Engineer: The target is an ATP-binding protein from Thiohalocapsa: MQRAEIDFTSDPDNTAWHGLIEQRLIPLARGAGFDELVLFGLQLALVEAVNNIIEHAYDMARGQPIAISGECAADALRYRLRDRGQPMPLPLPPGAPAAPDASGGRGWQIIRAGFPDVSYTRRDDINLLTLSRPVPEKP

The starting nanobody, numbered sequentially along its chain, is: EVQLVESGGGLVQAGGSLGLSCSASGLFFKFYVTGWYRQAPGKQREFVARIEPLGTTNYADTVKGRFTISRDNAKNTVYLQMNSLKPEDTAVYYCSSPRSPRLTYWGQGTLVTVSS

Folding the sequences together gives this model.
């Protein structure tokens, strides 16, 4: 089982964490055999999930902790995102297409396109968002 | 800090061509919808073109077939190639990238003047 993790703080204006995702988390998915177009879709989904944490959980506040761990098991790729912000509103959006010019609903569409299995729990003031997808099957 | 900087504006005769570019710091264009807007004196700002992270492009009807938006992710730069320019294309052109519904970044603008 391969693993990866990153820790950083929220920054609505800084893009340093985009680089951490690309350099530390995406290689895990590449090792699982996904092609480059799918890998970019997974990267977009992780970026959108972090932006949801910054915008919603932290209400655009800077300097708040965000941690992402990834693991690739024999059958599934999984990333777990943790924050200490406000609880996520439930139920989670279904990811249906929003209006063409809407930016809010499009984010969950991107997340669910990258990871069909999404779960959320909150314990001890920590939000835990789990994003999972099956690894590619062998021929 | 996010900054968008447009360049390439200037004076051009009708029927001519001009290329605009928008460079970013603090924001990676490959992850966000980025577009061009323009504002003529005394008019409201209007949409010109946009490019999505996966490469889909959209254009205002008034510029379709004449303008082309493109992106170079390695240079973190978005371009607007403007052909068959008309005097009504005269405006300040702005690069814009909506980071989220609550946060849209704008450049300072570059003036394009199309003389008859």

Analyst: The structures and binding outcomes here all come from computation, and nothing has been measured.

Engineer: What happens with phenylalanine in place of the binder's Arg99 and isoleucine in place of Leu103, both in CDR3?

Analyst: That variant is predicted to bind more weakly than the start. Arg99 hydrogen-bonds to the target's Asn51 and Pro12 backbone, while Leu103 rests against target Met60. The variant has no reliable placement, so its contacts are unknown, but phenylalanine cannot supply those hydrogen bonds.

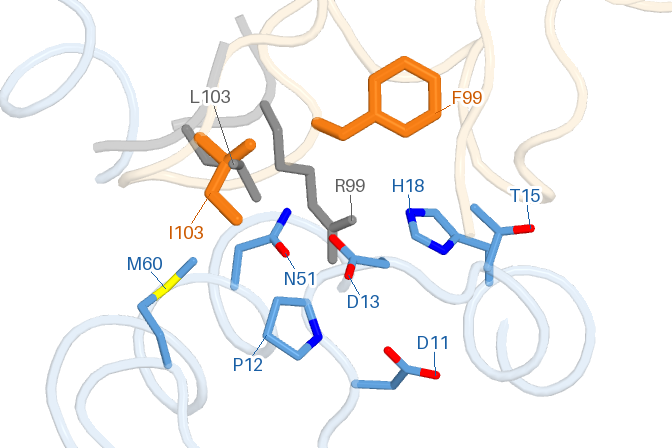
Phe99 and Ile103 overlaid on the earlier pose near target Pro12, Asn51 and Met60, with old side chains gray, new ones orange and target residues blue. Each close-up shows one of several predicted models, with close polar atoms joined by dashes; some don't hold up in repeat predictions, and the text doesn't count them.

Engineer: And serine in place of Glu52 in CDR2, with serine in place of Pro101 and aspartate in place of Tyr105 in CDR3?

Analyst: It comes out far behind the start in the prediction, with an uncertain pose. Glu52 forms a salt bridge with target Arg106, Pro101 only grazes the target, and Tyr105 hydrogen-bonds to target Asp13 and the Pro12 backbone. Losing the bridge could hurt, as could bringing a negative charge near Asp13.

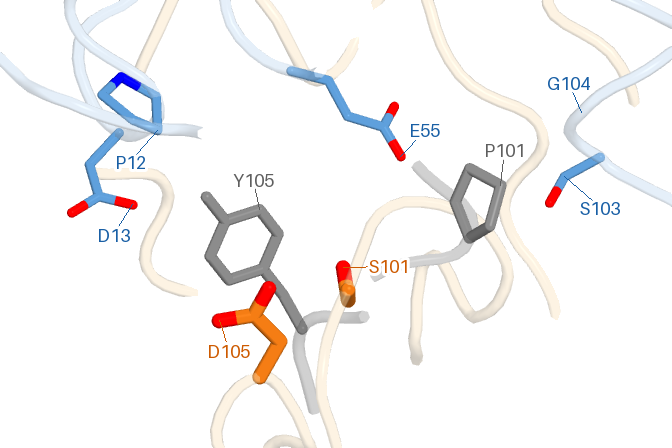
Ser101 and Asp105 overlaid on the earlier pose near target Pro12, Asp13 and Glu55.

Engineer: What about asparagine in place of Leu27 and serine in place of Lys30 in CDR1, plus isoleucine in place of Leu103?

Analyst: These edits are predicted to destabilize the complex greatly. Leu27 just brushes target Thr15, but Lys30 pairs with target Glu22 and lies against Phe40. No dependable pose emerges, though serine lacks both the charge and the reach for that pairing.

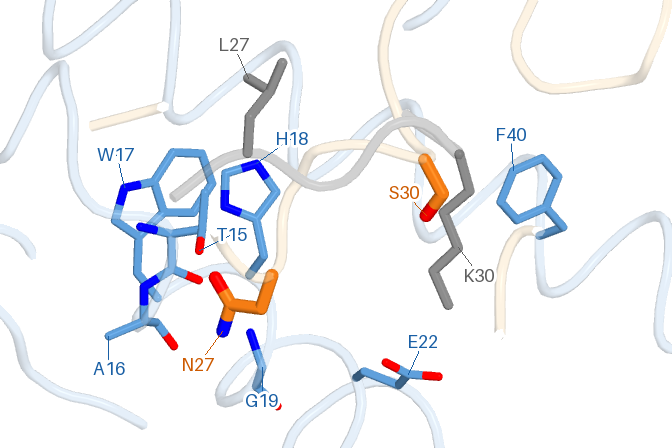
Ser30 and Asn27 overlaid on the earlier pose near target Thr15, Glu22 and Phe40.

Engineer: How about tyrosine in place of Phe28 in CDR1 and serine in place of Pro53 in CDR2?

Analyst: Predicted binding is much weaker, and the placement is unclear. Phe28 sits against the target's Thr15 and His18, and Pro53 against its Leu44. Both edits add a hydroxyl at a nonpolar contact, which may be unfavorable.

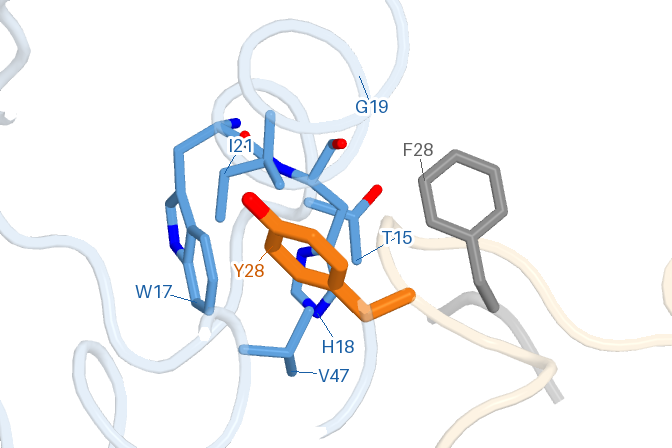
Tyr28 overlaid on the earlier pose near target Thr15 and His18.

Engineer: Suppose CDR1 has proline in place of Phe28 and arginine in place of Lys30, and CDR2 has phenylalanine in place of Leu54.

Analyst: This comes out ahead in the prediction and becomes the best design so far, carrying all three edits forward. Phe54 keeps leucine's contacts with target Phe40 and Leu44 and also reaches Leu37. Arg30 preserves the salt bridge to target Glu22. Pro28 still touches target His18 but leaves Thr15, which now hydrogen-bonds to the backbone of binder Gly26. Fuller coverage of the hydrophobic patch may help, though no edit is tested alone.

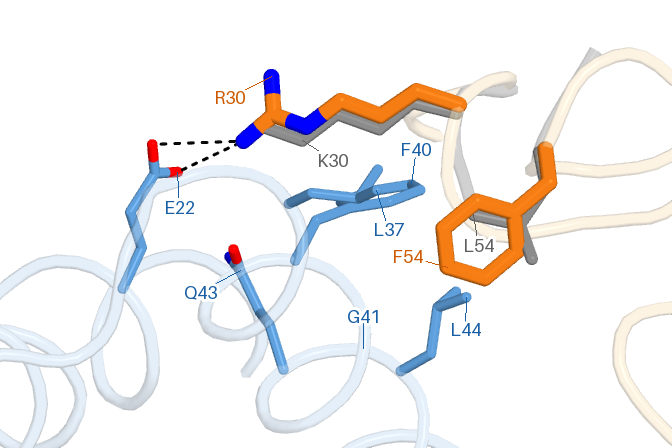
Phe54 and Arg30 beside target Glu22, Leu37, Phe40 and Leu44.

Engineer: From there, what about lysine in place of Arg30 and histidine in place of Tyr32 in CDR1?

Analyst: The prediction puts it far behind the best design so far, without a trustworthy pose. Tyr32 hydrogen-bonds to target His18 and Asn51 and leans on Val47, and the shorter histidine may not span them. Lysine already makes the Glu22 bridge in the starting design, so position 32 is the likelier cause.

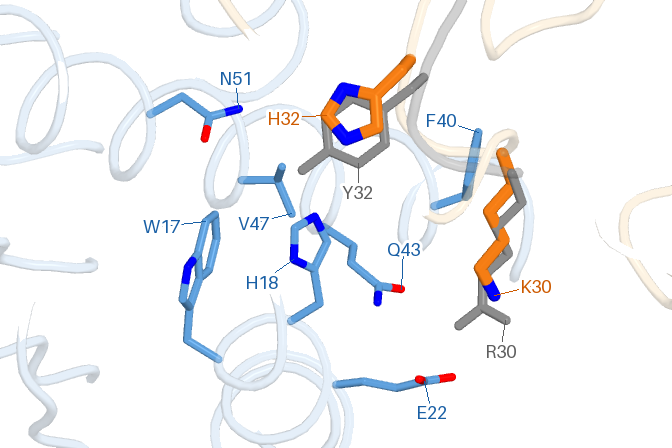
His32 and Lys30 near target His18, Glu22, Val47 and Asn51.

Engineer: And histidine in place of Phe54, with glutamine in place of Arg102 in CDR3?

Analyst: The pair is predicted to destabilize the complex severely, leaving its arrangement uncertain. Histidine is more polar than Phe54, probably a poor match for the target's hydrophobic patch. Arg102 hydrogen-bonds with target Glu55 and forms a salt bridge with Asp59, which neutral glutamine cannot reproduce.

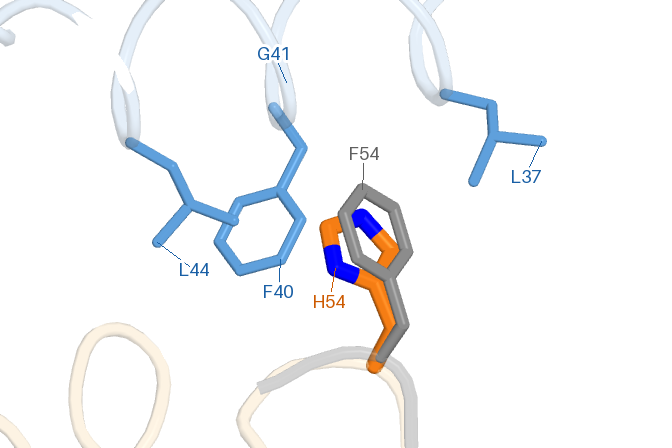
His54 overlaid on the earlier pose near target Leu37, Phe40 and Leu44.

Engineer: What does serine in place of Pro53 do alongside arginine in place of Leu103?

Analyst: That variant is predicted to bind far more weakly. In the best design so far, Pro53 nestles against target Phe40 and Leu44, and Leu103 against target Pro12 and Met60. The new contacts are unresolved, but polar replacements plausibly suit these nonpolar neighbors less well.

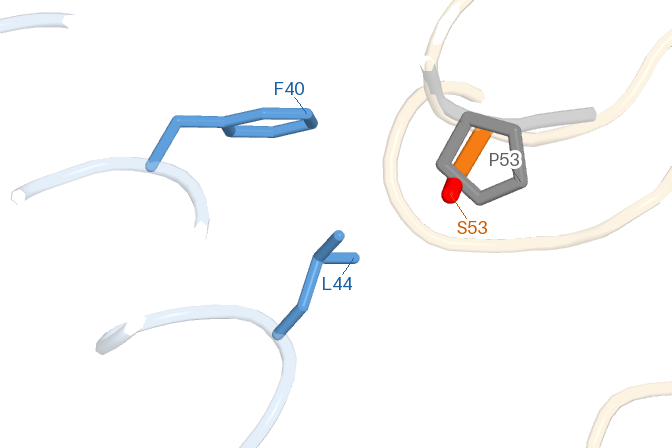
Ser53 overlaid on the earlier pose near target Phe40 and Leu44.

Engineer: What about lysine in place of Arg99 and phenylalanine in place of Tyr105?

Analyst: It falls far behind in the prediction. Arg99 hydrogen-bonds to target Asn51 and the backbone of Asp11, Pro12 and Asn14, and also touches Thr15 and Trp17. Lys99 keeps only the Asn51 bond. Phe105, lacking tyrosine's hydroxyl, loses its bond to the Pro12 backbone and merely skims that loop. This suggests that the target loop needs hydrogen-bond donors in particular places, and that positive charge alone is insufficient.

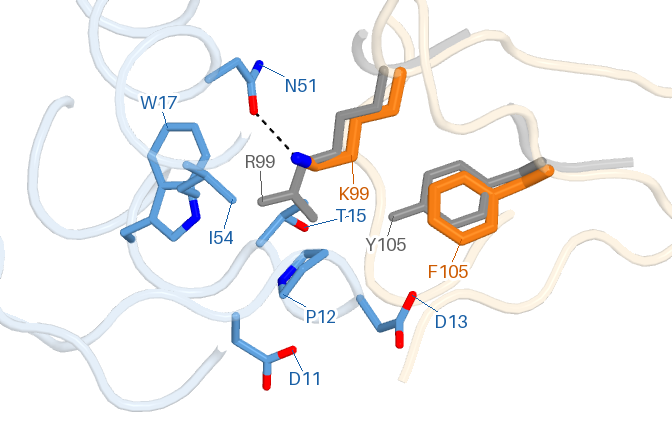
Lys99 and Phe105 near target Asp11, Pro12, Asp13 and Asn51.

Engineer: And in CDR1, serine in place of Phe31 with histidine in place of Tyr32?

Analyst: Much weaker binding is predicted, with no settled pose. Phe31 fits among the target's His18, Phe40, Gln43 and Leu44. Serine would probably leave that space largely empty, while histidine again puts Tyr32's hydrogen bonds at risk.

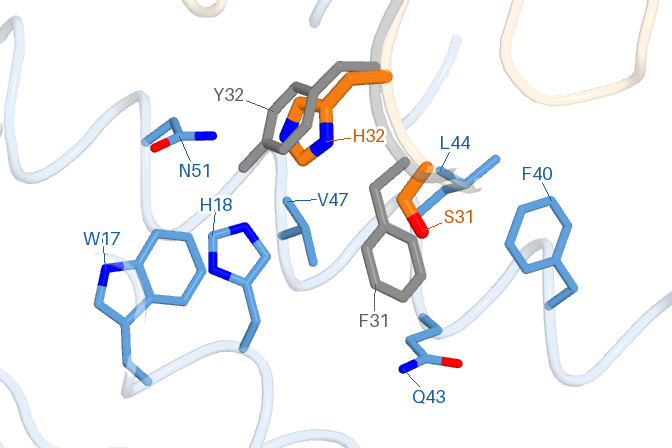
Ser31 and His32 overlaid on the earlier pose near target His18, Phe40, Leu44 and Asn51.

Engineer: How does it fare with phenylalanine in place of Leu27, leucine in place of Arg30 and leucine in place of Tyr32?

Analyst: The complex is predicted to be far less stable, and its geometry is doubtful. Leu27 has little contact to lose. Leucine, however, can make neither Arg30's salt bridge to target Glu22 nor Tyr32's hydrogen bonds, so added hydrophobicity seems a poor trade.

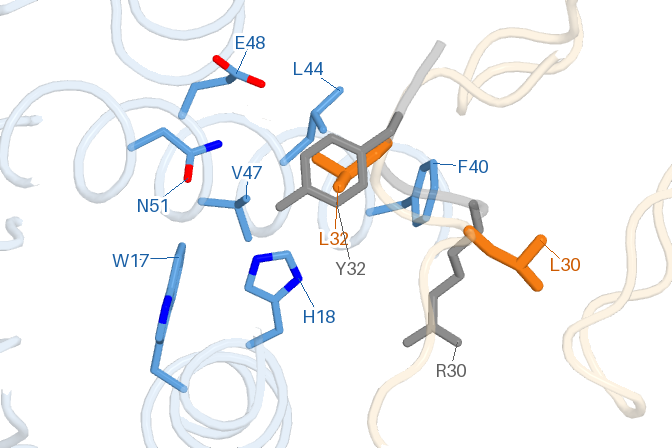
Leu32 and Leu30 near target His18, Phe40, Val47 and Asn51.

Engineer: Take threonine in place of Gly26 in CDR1, methionine in place of Pro53 and glutamate in place of Arg102.

Analyst: These come out far behind in the prediction, which cannot place the binder reliably. Glu102 would face the target's acidic Glu55 and Asp59, inviting repulsion. Replacing glycine could disturb the backbone bond to target Thr15, and methionine lacks proline's compact rigidity beside target Phe40 and Leu44.

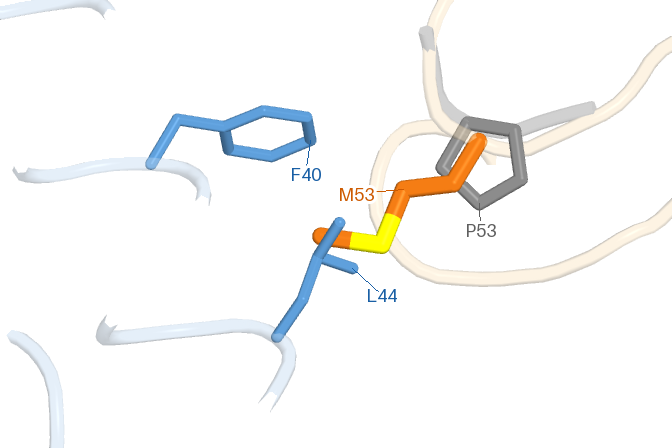
Met53 overlaid on the earlier pose near target Phe40 and Leu44.

Engineer: What about methionine in place of Phe31, alanine in place of Tyr32 and histidine in place of Tyr105?

Analyst: The variant is predicted to bind much more weakly, again with an unresolved pose. Both CDR1 rings that meet target His18 are gone, and histidine may be too short for Tyr105's bond to the target's Pro12 backbone. Any of these could contribute.

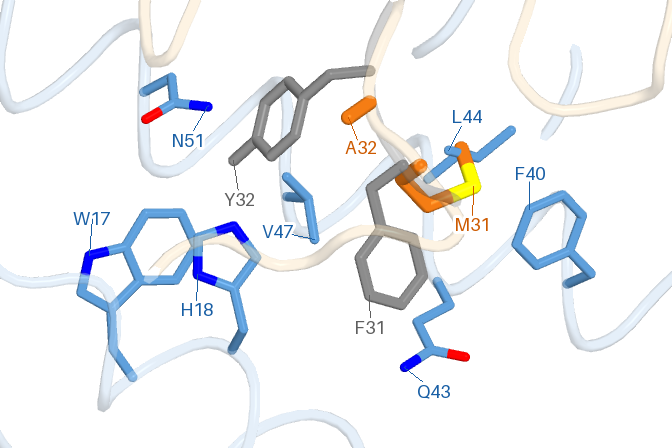
Met31 and Ala32 overlaid on the earlier pose near target His18, Phe40, Val47 and Asn51.

Engineer: And serine in place of Pro28 with lysine in place of Arg99?

Analyst: They are predicted to destabilize the complex sharply, and the new contacts are uncertain. Serine gives up the proline ring against target His18. Lysine at 99 now features in a second large setback, consistent with arginine's branched tip suiting the backbone around target Pro12.

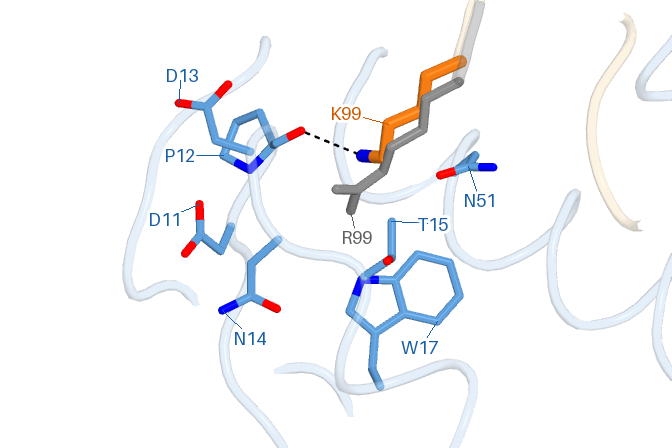
Lys99 near target Asp11, Pro12, Asn14 and Asn51.

Engineer: Within CDR1, what of glutamine in place of Pro28, asparagine in place of Phe31 and lysine in place of Val33?

Analyst: The prediction leaves it far behind, with no firm placement. Polar amides replace the rings of Pro28 and Phe31 against target His18. Val33 only grazes target Arg106, but lysine there could bring like charges together.

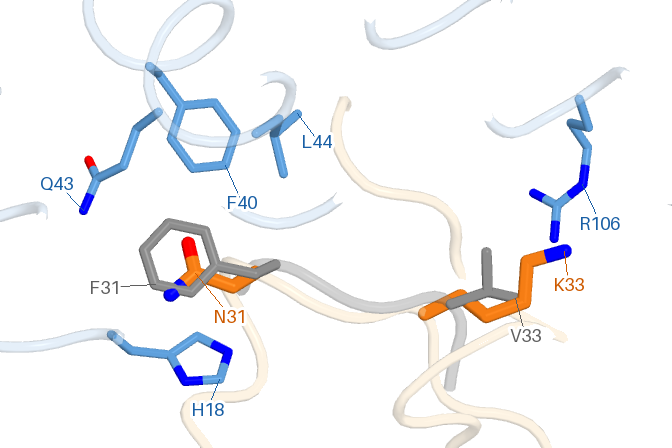
Asn31 and Lys33 overlaid on the earlier pose near target His18, Phe40 and Arg106.

Engineer: How about phenylalanine in place of Tyr32, leucine in place of Phe54 and serine in place of Leu103?

Analyst: Predicted binding drops steeply, and the pose is unreliable. Phe32 lacks the hydroxyl for bonding to target His18 and Asn51. Leu54 restores the starting residue, which did not reach target Leu37, and Ser103 offers little surface to target Pro12 and Met60. Their separate effects are unknown.

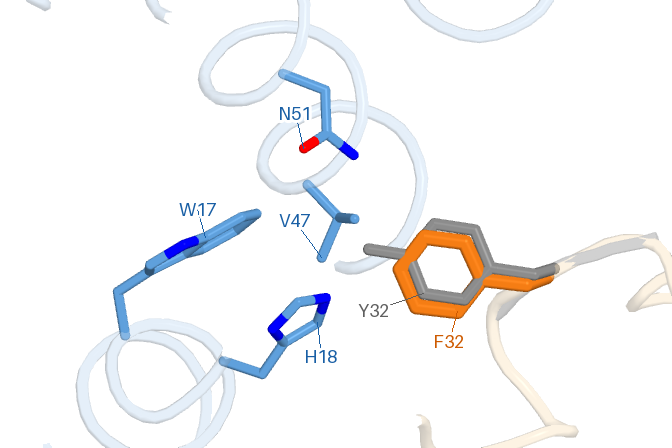
Phe32 overlaid on the earlier pose near target His18, Val47 and Asn51.

Engineer: And leucine in place of Phe29 in CDR1, with serine in place of Pro101?

Analyst: This variant is predicted to bind more tightly and becomes the best design so far, with both edits kept. Pro101 simply rests against target Glu55, whereas Ser101 hydrogen-bonds to it. That bond may help, which would suggest that the earlier setback involving Ser101 came from its companion edits. Neither residue at binder position 29 contacts the target consistently, so contacts cannot explain any effect there.

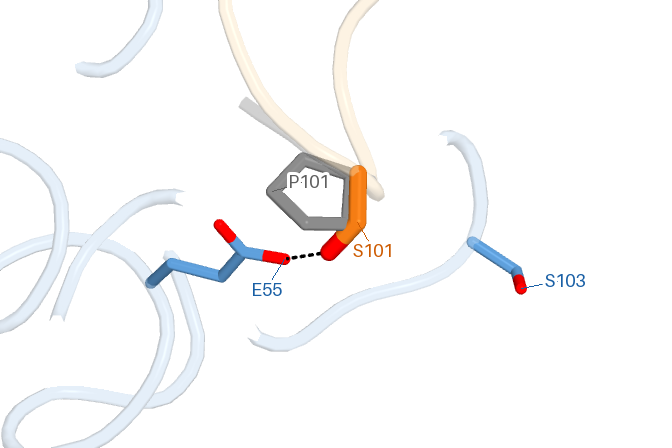
Ser101 beside target Glu55 and Ser103.

Engineer: Which design is best overall?

Analyst: That last one, with Pro28, Leu29, Arg30, Phe54 and Ser101. It comes out far ahead of the start in the prediction, although confidence in its interface is only moderate.

Its sequence is: EVQLVESGGGLVQAGGSLGLSCSASGLPLRFYVTGWYRQAPGKQREFVARIEPFGTTNYADTVKGRFTISRDNAKNTVYLQMNSLKPEDTAVYYCSSPRSSRLTYWGQGTLVTVSS

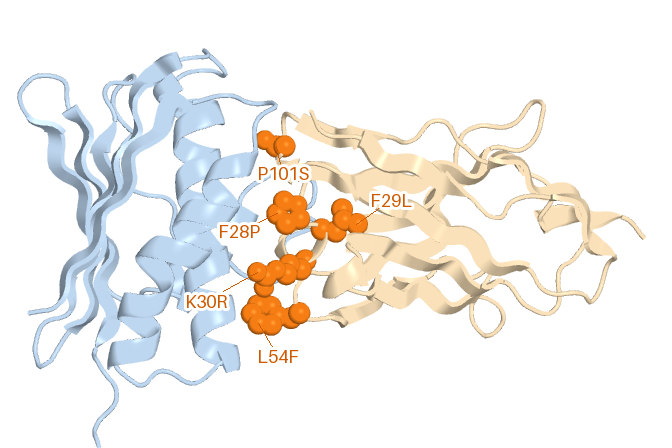
The final complex, with the target pale blue, the binder pale orange and side chains that differ from the start as orange spheres.

Engineer: So what does this target want from a binder?

Analyst: The predictions favor nonpolar rings over the target's helical patch of Leu37, Phe40, Leu44 and Val47, supplied by binder Phe31, Pro53 and Phe54. Beside it, binder Tyr32 offers both a ring and hydrogen bonds to target His18 and Asn51. The target loop around Pro12 favors donors that reach its backbone, here Arg99 and Tyr105, with nonpolar Leu103 alongside.

They also favor complementary charges: binder Arg30 against target Glu22, Arg102 against Asp59, and Glu52 against Arg106. Small hydrogen-bonding side chains, binder Ser100 and Ser101, suit target Glu55.

Because the edits come in groups, these preferences are inferences. The predictions argue against polar residues on the hydrophobic patch, removing or reversing the paired charges, and replacing Tyr32 or Arg99, even with close chemical relatives.